Interviewer: The target is an N-acetyltransferase domain-containing protein from Bacillales, with this sequence: MGRNNLNIVSLERATIPDAEAIFNMQVKAFMPLMEKYKDYDINPANETIDRVVSRITNPQGIFYKILLDTKLVGGIRIFWKEDVHFWISPMFISPTHQGQGIAKKAILLVEESFPQAISWELATILEEERNCHLYEKMGYIQTGEKRRINDNTTLVFYKKSV

The starting design is a 66-residue minibinder: MEKLKLILTDYNPPFPTVNYEAYFIRREGDTLFFKMPVPGNKSKTQEVPYTIEQIASSPDLRLEKI

Modelled complex:
Amino acid sequence: MGRNNLNIVSLERATIPDAEAIFNMQVKAFMPLMEKYKDYDINPANETIDRVVSRITNPQGIFYKILLDTKLVGGIRIFWKEDVHFWISPMFISPTHQGQGIAKKAILLVEESFPQAISWELATILEEERNCHLYEKMGYIQTGEKRRINDNTTLVFYKKSV
Amino acid sequence: MEKLKLILTDYNPPFPTVNYEAYFIRREGDTLFFKMPVPGNKSKTQEVPYTIEQIASSPDLRLEKI
């Protein structure tokens, strides 16, 4: 009876009716990191729902829902310049679904969706080592740019050249 | 002719902010239609619709007279 529930990760472009669900999950996913690292100015948990709506409707980007089978379990937003230089920001997985490889699958799916891409860039907190490990195992390399936010929090930037 | 443009701001901290311009075409009810280049293909354009409420409430949309 559970064979049709095979834990398939898929992406679906968000629309305005999705904005509240995405916003709520974004806050839930990022709030613990914001409390830990105190990166209030840049943390997605501190964004408004209007910012989420704006990103959903922005023609220079796509805000994807991350689905496990049919259930919303996260979000991954990309934006680009000149249709070949891509950025991922934000990306989040619901706390109850973290640690299951869903983020890796979502990143692979966006990379596969844009075969014309020359580069993929993202930023993350250096001190959150599990996230850094994830990106490095996926072929992302630190660019060397670092930005100290406070005594315990440093932003690092990653780039994958395709 | 109404000479209006829409400034669309990509506010993406920690990455640089980028602004795009779209030019007003027409209004249908509460929806305004703007024309801008297709991303990655400057020889093609697309229409992008925004309601008056979307523009008023968005931190990333601003109308300007030309």

Where does it sit?

Designer: Across the target's helix bearing R51 and R55, the loop from N58 to Q60, and strands carrying R77, F79, W87 and S89. Structures and outcomes here are model predictions, so experiments might disagree. Each trial makes substitutions in the best binder so far, the template.

Interviewer: Binder loop residue K44 makes no steady target contact. Would K44Q be a predicted gain or loss for binding?

Designer: Neither, so the template stays. Glutamine makes no steady contact either.

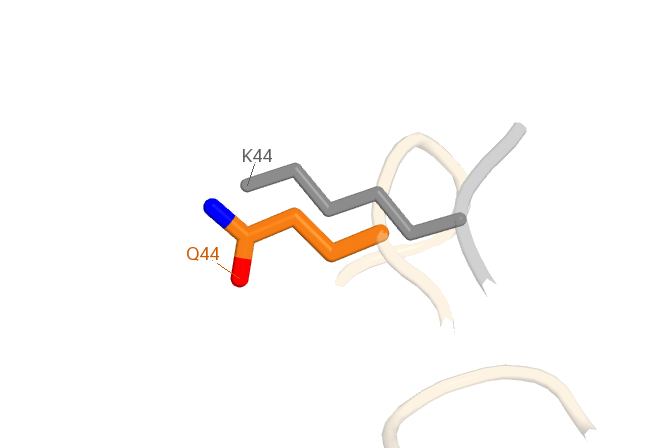
K44Q, with no target residue near enough to draw; close-ups show old side chains gray, new ones orange and target residues blue. Each close-up shows one of several predicted models, with close polar atoms joined by dashes; the text goes by what most predictions agree on, which may be fewer bonds.

Interviewer: Next come D10E, Y11W and F15N. Strand residue D10 hydrogen-bonds to target N58. In the following loop, Y11 contacts target R51 and R55, and F15 rests on F79, W87, L122, A123 and F157. Should this be considered a gain-of-binding variant?

Designer: Yes, it gains predicted binding and becomes the template. E10 forms a salt bridge with target R77 and touches F79, W11 retains the tyrosine's contacts, and N15 keeps only F79 and W87. The charge pairing may help, but no substitution is isolated.

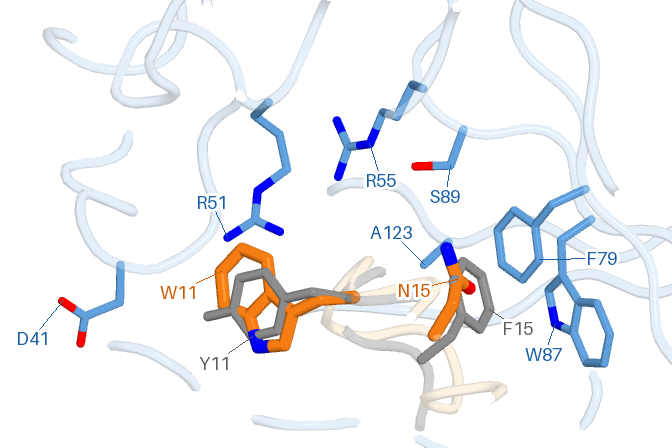
F15N and Y11W near target R51, R55, F79 and W87.

Interviewer: Binder N12 hydrogen-bonds to target S89 and touches F79, strand residue Y50 hydrogen-bonds to target T57's backbone, and loop residue P59 lies against target D50 and R51. Does N12Q with Y50F and P59H at least match the template?

Designer: No, its predicted binding falls far short. Q12 still makes hydrogen bonds, but F50 and H59 lose steady contact. Removing the tyrosine hydroxyl and the rigid proline plausibly contributes.

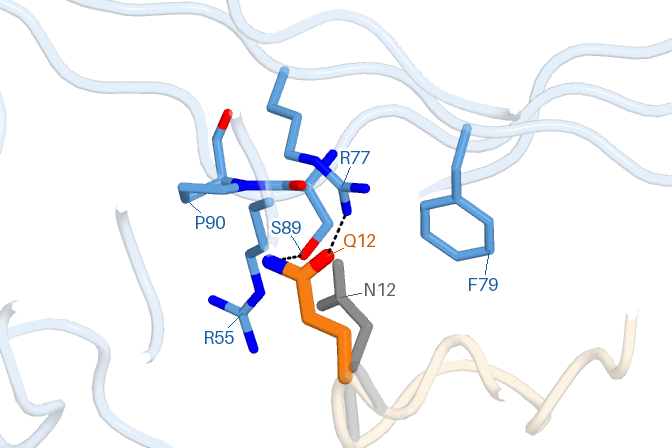
N12Q near target R77, F79 and S89.

Interviewer: Strand residue L8 leans on target P59, Y50 bonds to target T57, and loop residue S58 grazes target S54. Tell me if L8E, Y50F and S58A together compromise binding.

Designer: Yes, severely in the prediction, with no reliable pose to inspect. A charge beside proline or the missing hydroxyl could be responsible.

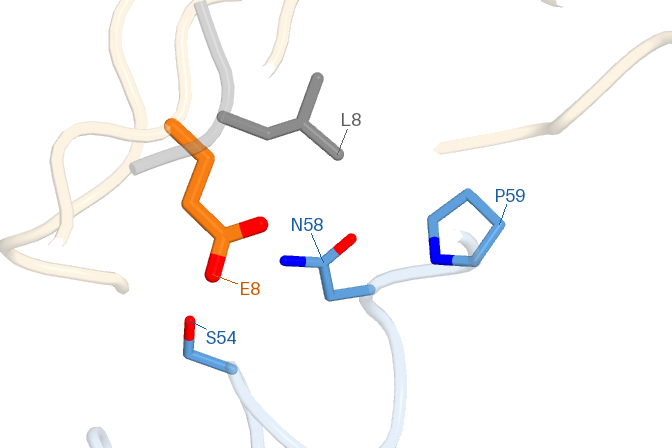
L8E, laid onto the template's pose, near target N58 and P59.

Interviewer: N12 contacts target S89 and F79, loop residue P16 rests on target W87, and strand residue V48 on target P59. Does N12L with P16S and V48L raise, lower or preserve binding?

Designer: It sharply lowers predicted binding, and the binder's placement becomes uncertain. Leucine cannot make N12's side-chain hydrogen bonds, and serine may loosen the loop, but their effects are inseparable.

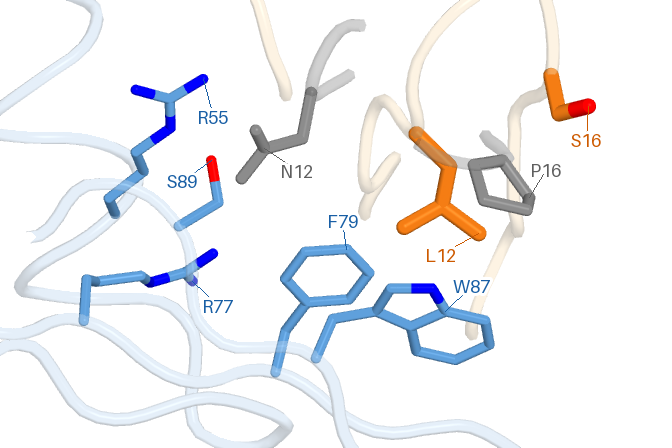
N12L and P16S, laid onto the template's pose, near target F79, W87 and S89.

Interviewer: E10 pairs with target R77 and touches F79, while W11 contacts target R51 and R55. Would E10N with W11Y be a gain or a loss?

Designer: A predicted gain, and both carry forward. N10 hydrogen-bonds to R77 and still touches F79, while Y11 keeps the same contacts. Binder N12 gains a bond to R77, and N15 one to target S89. Apparently a neutral polar network can replace the salt bridge.

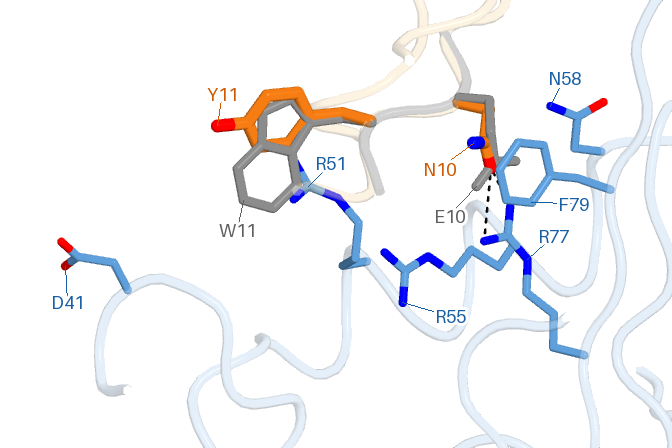
E10N and W11Y near target R51, R55, R77 and F79.

Interviewer: N10 now engages target R77 and F79. Should N10I count as gaining binding?

Designer: No, it loses heavily in the prediction and has no dependable pose. Isoleucine cannot hydrogen-bond to R77 through its side chain, which suggests this position needs polarity.

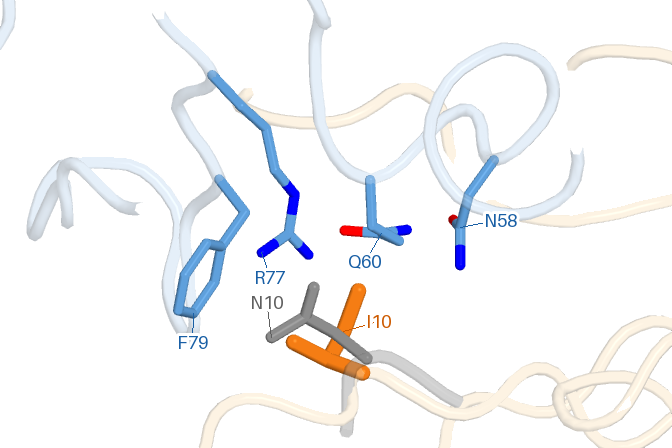
N10I near target N58, Q60, R77 and F79.

Interviewer: Y11 lies against target R51, and its backbone bonds to R55. I need a binder at least as good as the template. Does Y11E clear that bar?

Designer: No, it is predicted to fall well below. The backbone bond survives, but packing on R51 disappears. That arginine seems to favor a broad ring, tyrosine or tryptophan, over an opposite charge.

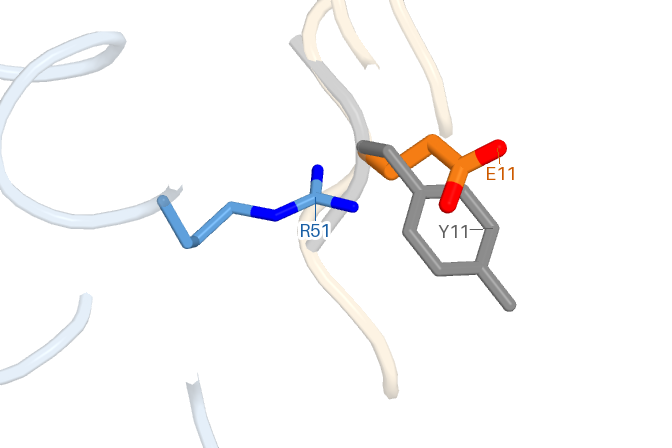
Y11E beside target R51.

Interviewer: Loop residue P13 touches target I42, and strand residue V18 touches target F79. Do P13V and V18A compromise binding?

Designer: Yes, modelled binding drops steeply, leaving no trustworthy pose. A floppier loop or reduced coverage of F79 might explain it.

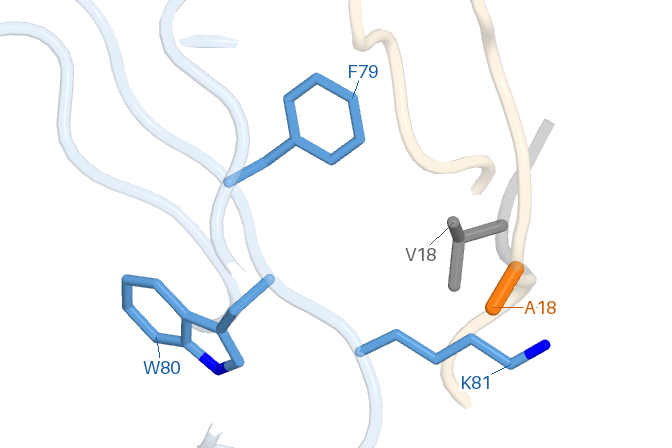
V18A, laid onto the template's pose, near target F79 and W80.

Interviewer: N12 bonds to target R77 and S89 and touches F79; strand residue Q46 brushes target P59. Indicate whether N12H with Q46I raises, lowers or preserves binding.

Designer: It lowers predicted binding greatly, with no convincing placement. Histidine may crowd that polar spot, though Q46I could contribute.

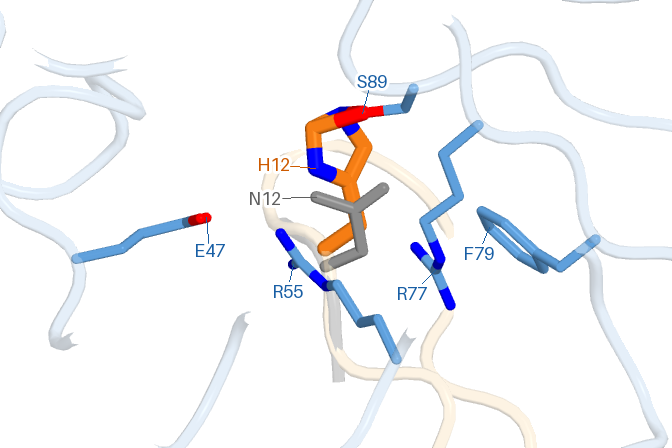
N12H near target R77, F79 and S89.

Interviewer: Strand residue P37 only skims target Q60. Is P37R a gain or a loss?

Designer: A large predicted loss, without a reliable pose. So slight a contact doesn't explain it; perhaps proline supports the binder's own shape.

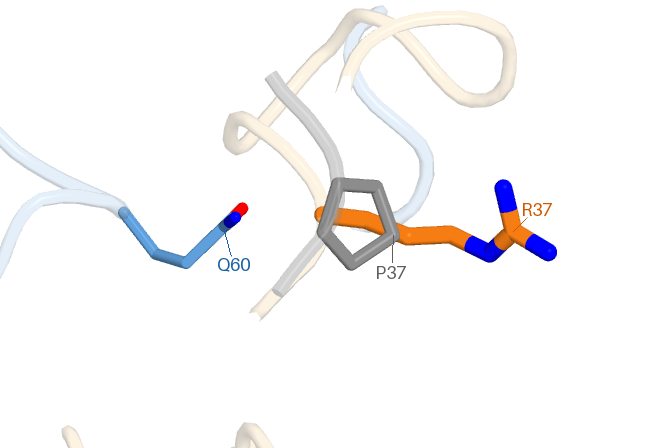
P37R, laid onto the template's pose, beside target Q60.

Interviewer: N15 touches target F79 and W87 and hydrogen-bonds to S89. Is N15V a gain-of-binding variant?

Designer: No, it loses predicted binding. Valine touches all three but gives up the hydrogen bond, so a polar group may serve better here.

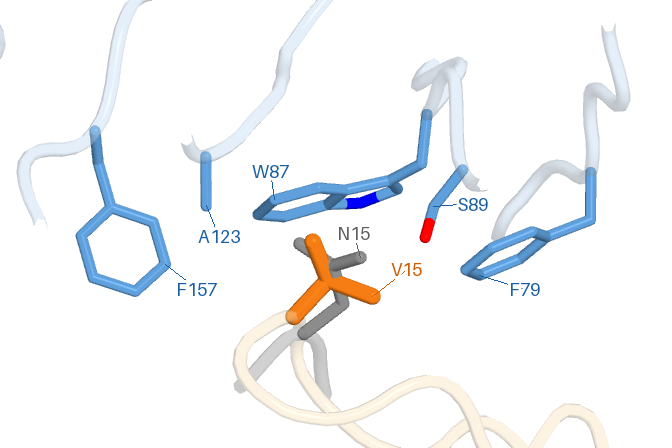
N15V near target F79, W87 and S89.

Interviewer: Back to N12, with its bonds to target R77 and S89 and its contact with F79. Does N12S meet the template's standard?

Designer: Yes, it surpasses it in the prediction and becomes the template. Serine keeps all three contacts, while binder N10 adds bonds to target N58 and Q60's backbone. The smaller side chain probably lets the segment settle more snugly.

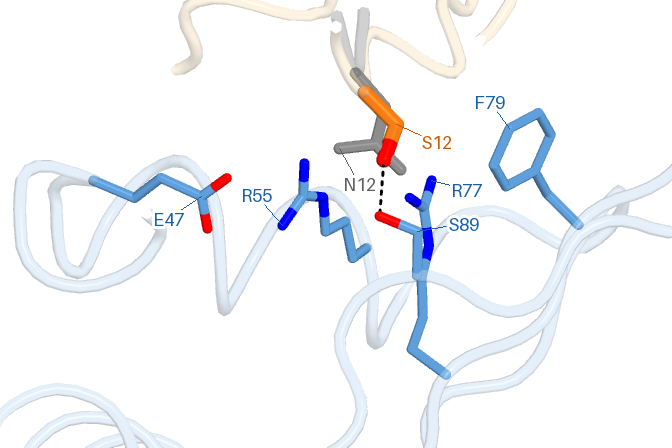
N12S near target R77, F79 and S89.

Interviewer: S12 holds those contacts, and strand residue Y20 touches target Q60 and bonds to W80's backbone. Tell me if S12T with Y20Q compromises binding.

Designer: Yes, predicted binding is weaker. T12 keeps the R77 bond but merely touches S89, and Q20 loses the W80 bond. Either loss could matter.

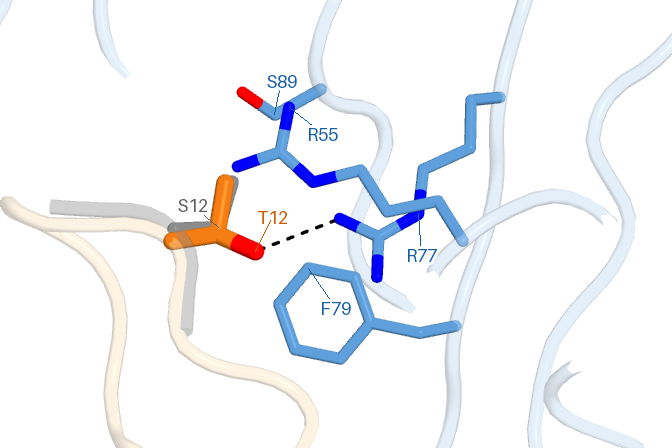
S12T near target R77, F79 and S89.

Interviewer: Y50 rests on target T57 and bonds to its backbone; loop residue D60 forms a salt bridge with target R51 and touches S54. Does Y50Q with D60A raise, lower or preserve binding?

Designer: It lowers it substantially in the model. Q50 scarcely reaches T57, and A60 just grazes S54. Losing both polar anchors on that helix is the likely cause.

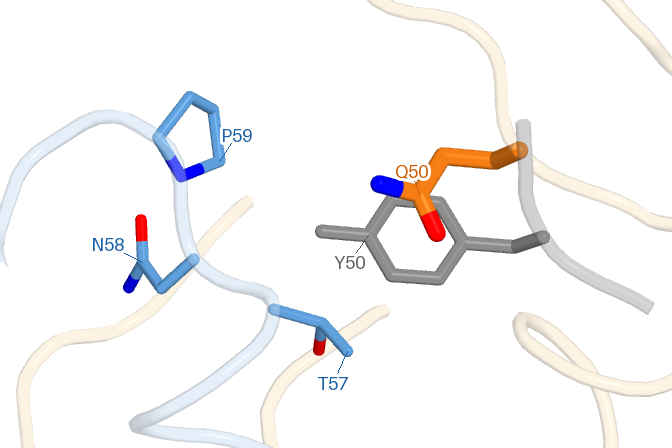
Y50Q near target T57, N58 and P59.

Interviewer: Loop residue P14 nestles against target A123, L155 and F157. Would P14Q be a gain or a loss?

Designer: A major predicted loss. Glutamine bonds to target I42's backbone and keeps L155 but leaves A123 and F157, while binder S12 loses R77. Proline probably both fits this hydrophobic patch and shapes the loop.

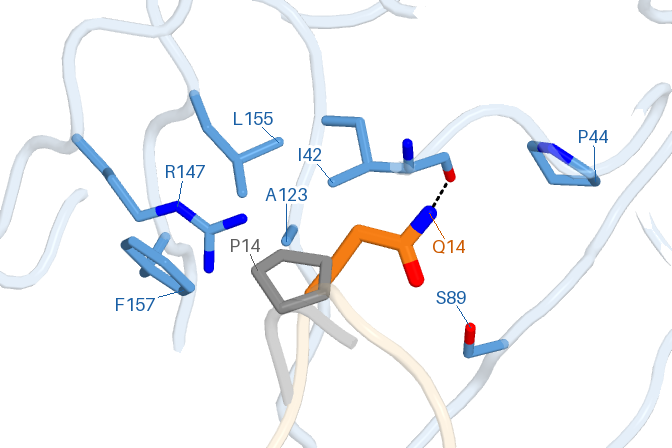
P14Q near target I42, A123, L155 and F157.

Interviewer: Which design is best overall?

Designer: The one carrying D10N, N12S and F15N, predicted to bind far better than the start, with a confident interface: MEKLKLILTNYSPPNPTVNYEAYFIRREGDTLFFKMPVPGNKSKTQEVPYTIEQIASSPDLRLEKI

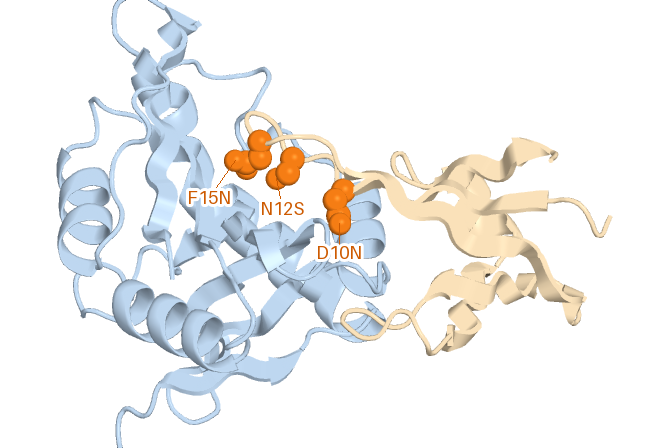
The final complex, target pale blue and binder pale orange, with side chains that differ from the start as orange spheres.

Interviewer: What does this target want from a binder?

Designer: The predictions favor compact polar side chains at binder positions 10 and 12: asparagine for target N58, Q60 and R77, and serine for R77 and S89. They favor an aromatic ring at 11 against target R51, proline at 14 on the hydrophobic patch, and asparagine over valine at 15 beside target W87.

Evidence from combined substitutions is less certain, but supports keeping binder Y20 and Y50 for their bonds to the target backbone, D60 for its salt bridge, and P13, P16, V18 and P59 for packing. The predictions argue against a hydrophobic side chain at 10, an acid at 11, probably bulk at 12, and assuming that a proline with little contact, such as binder P37, is free to change.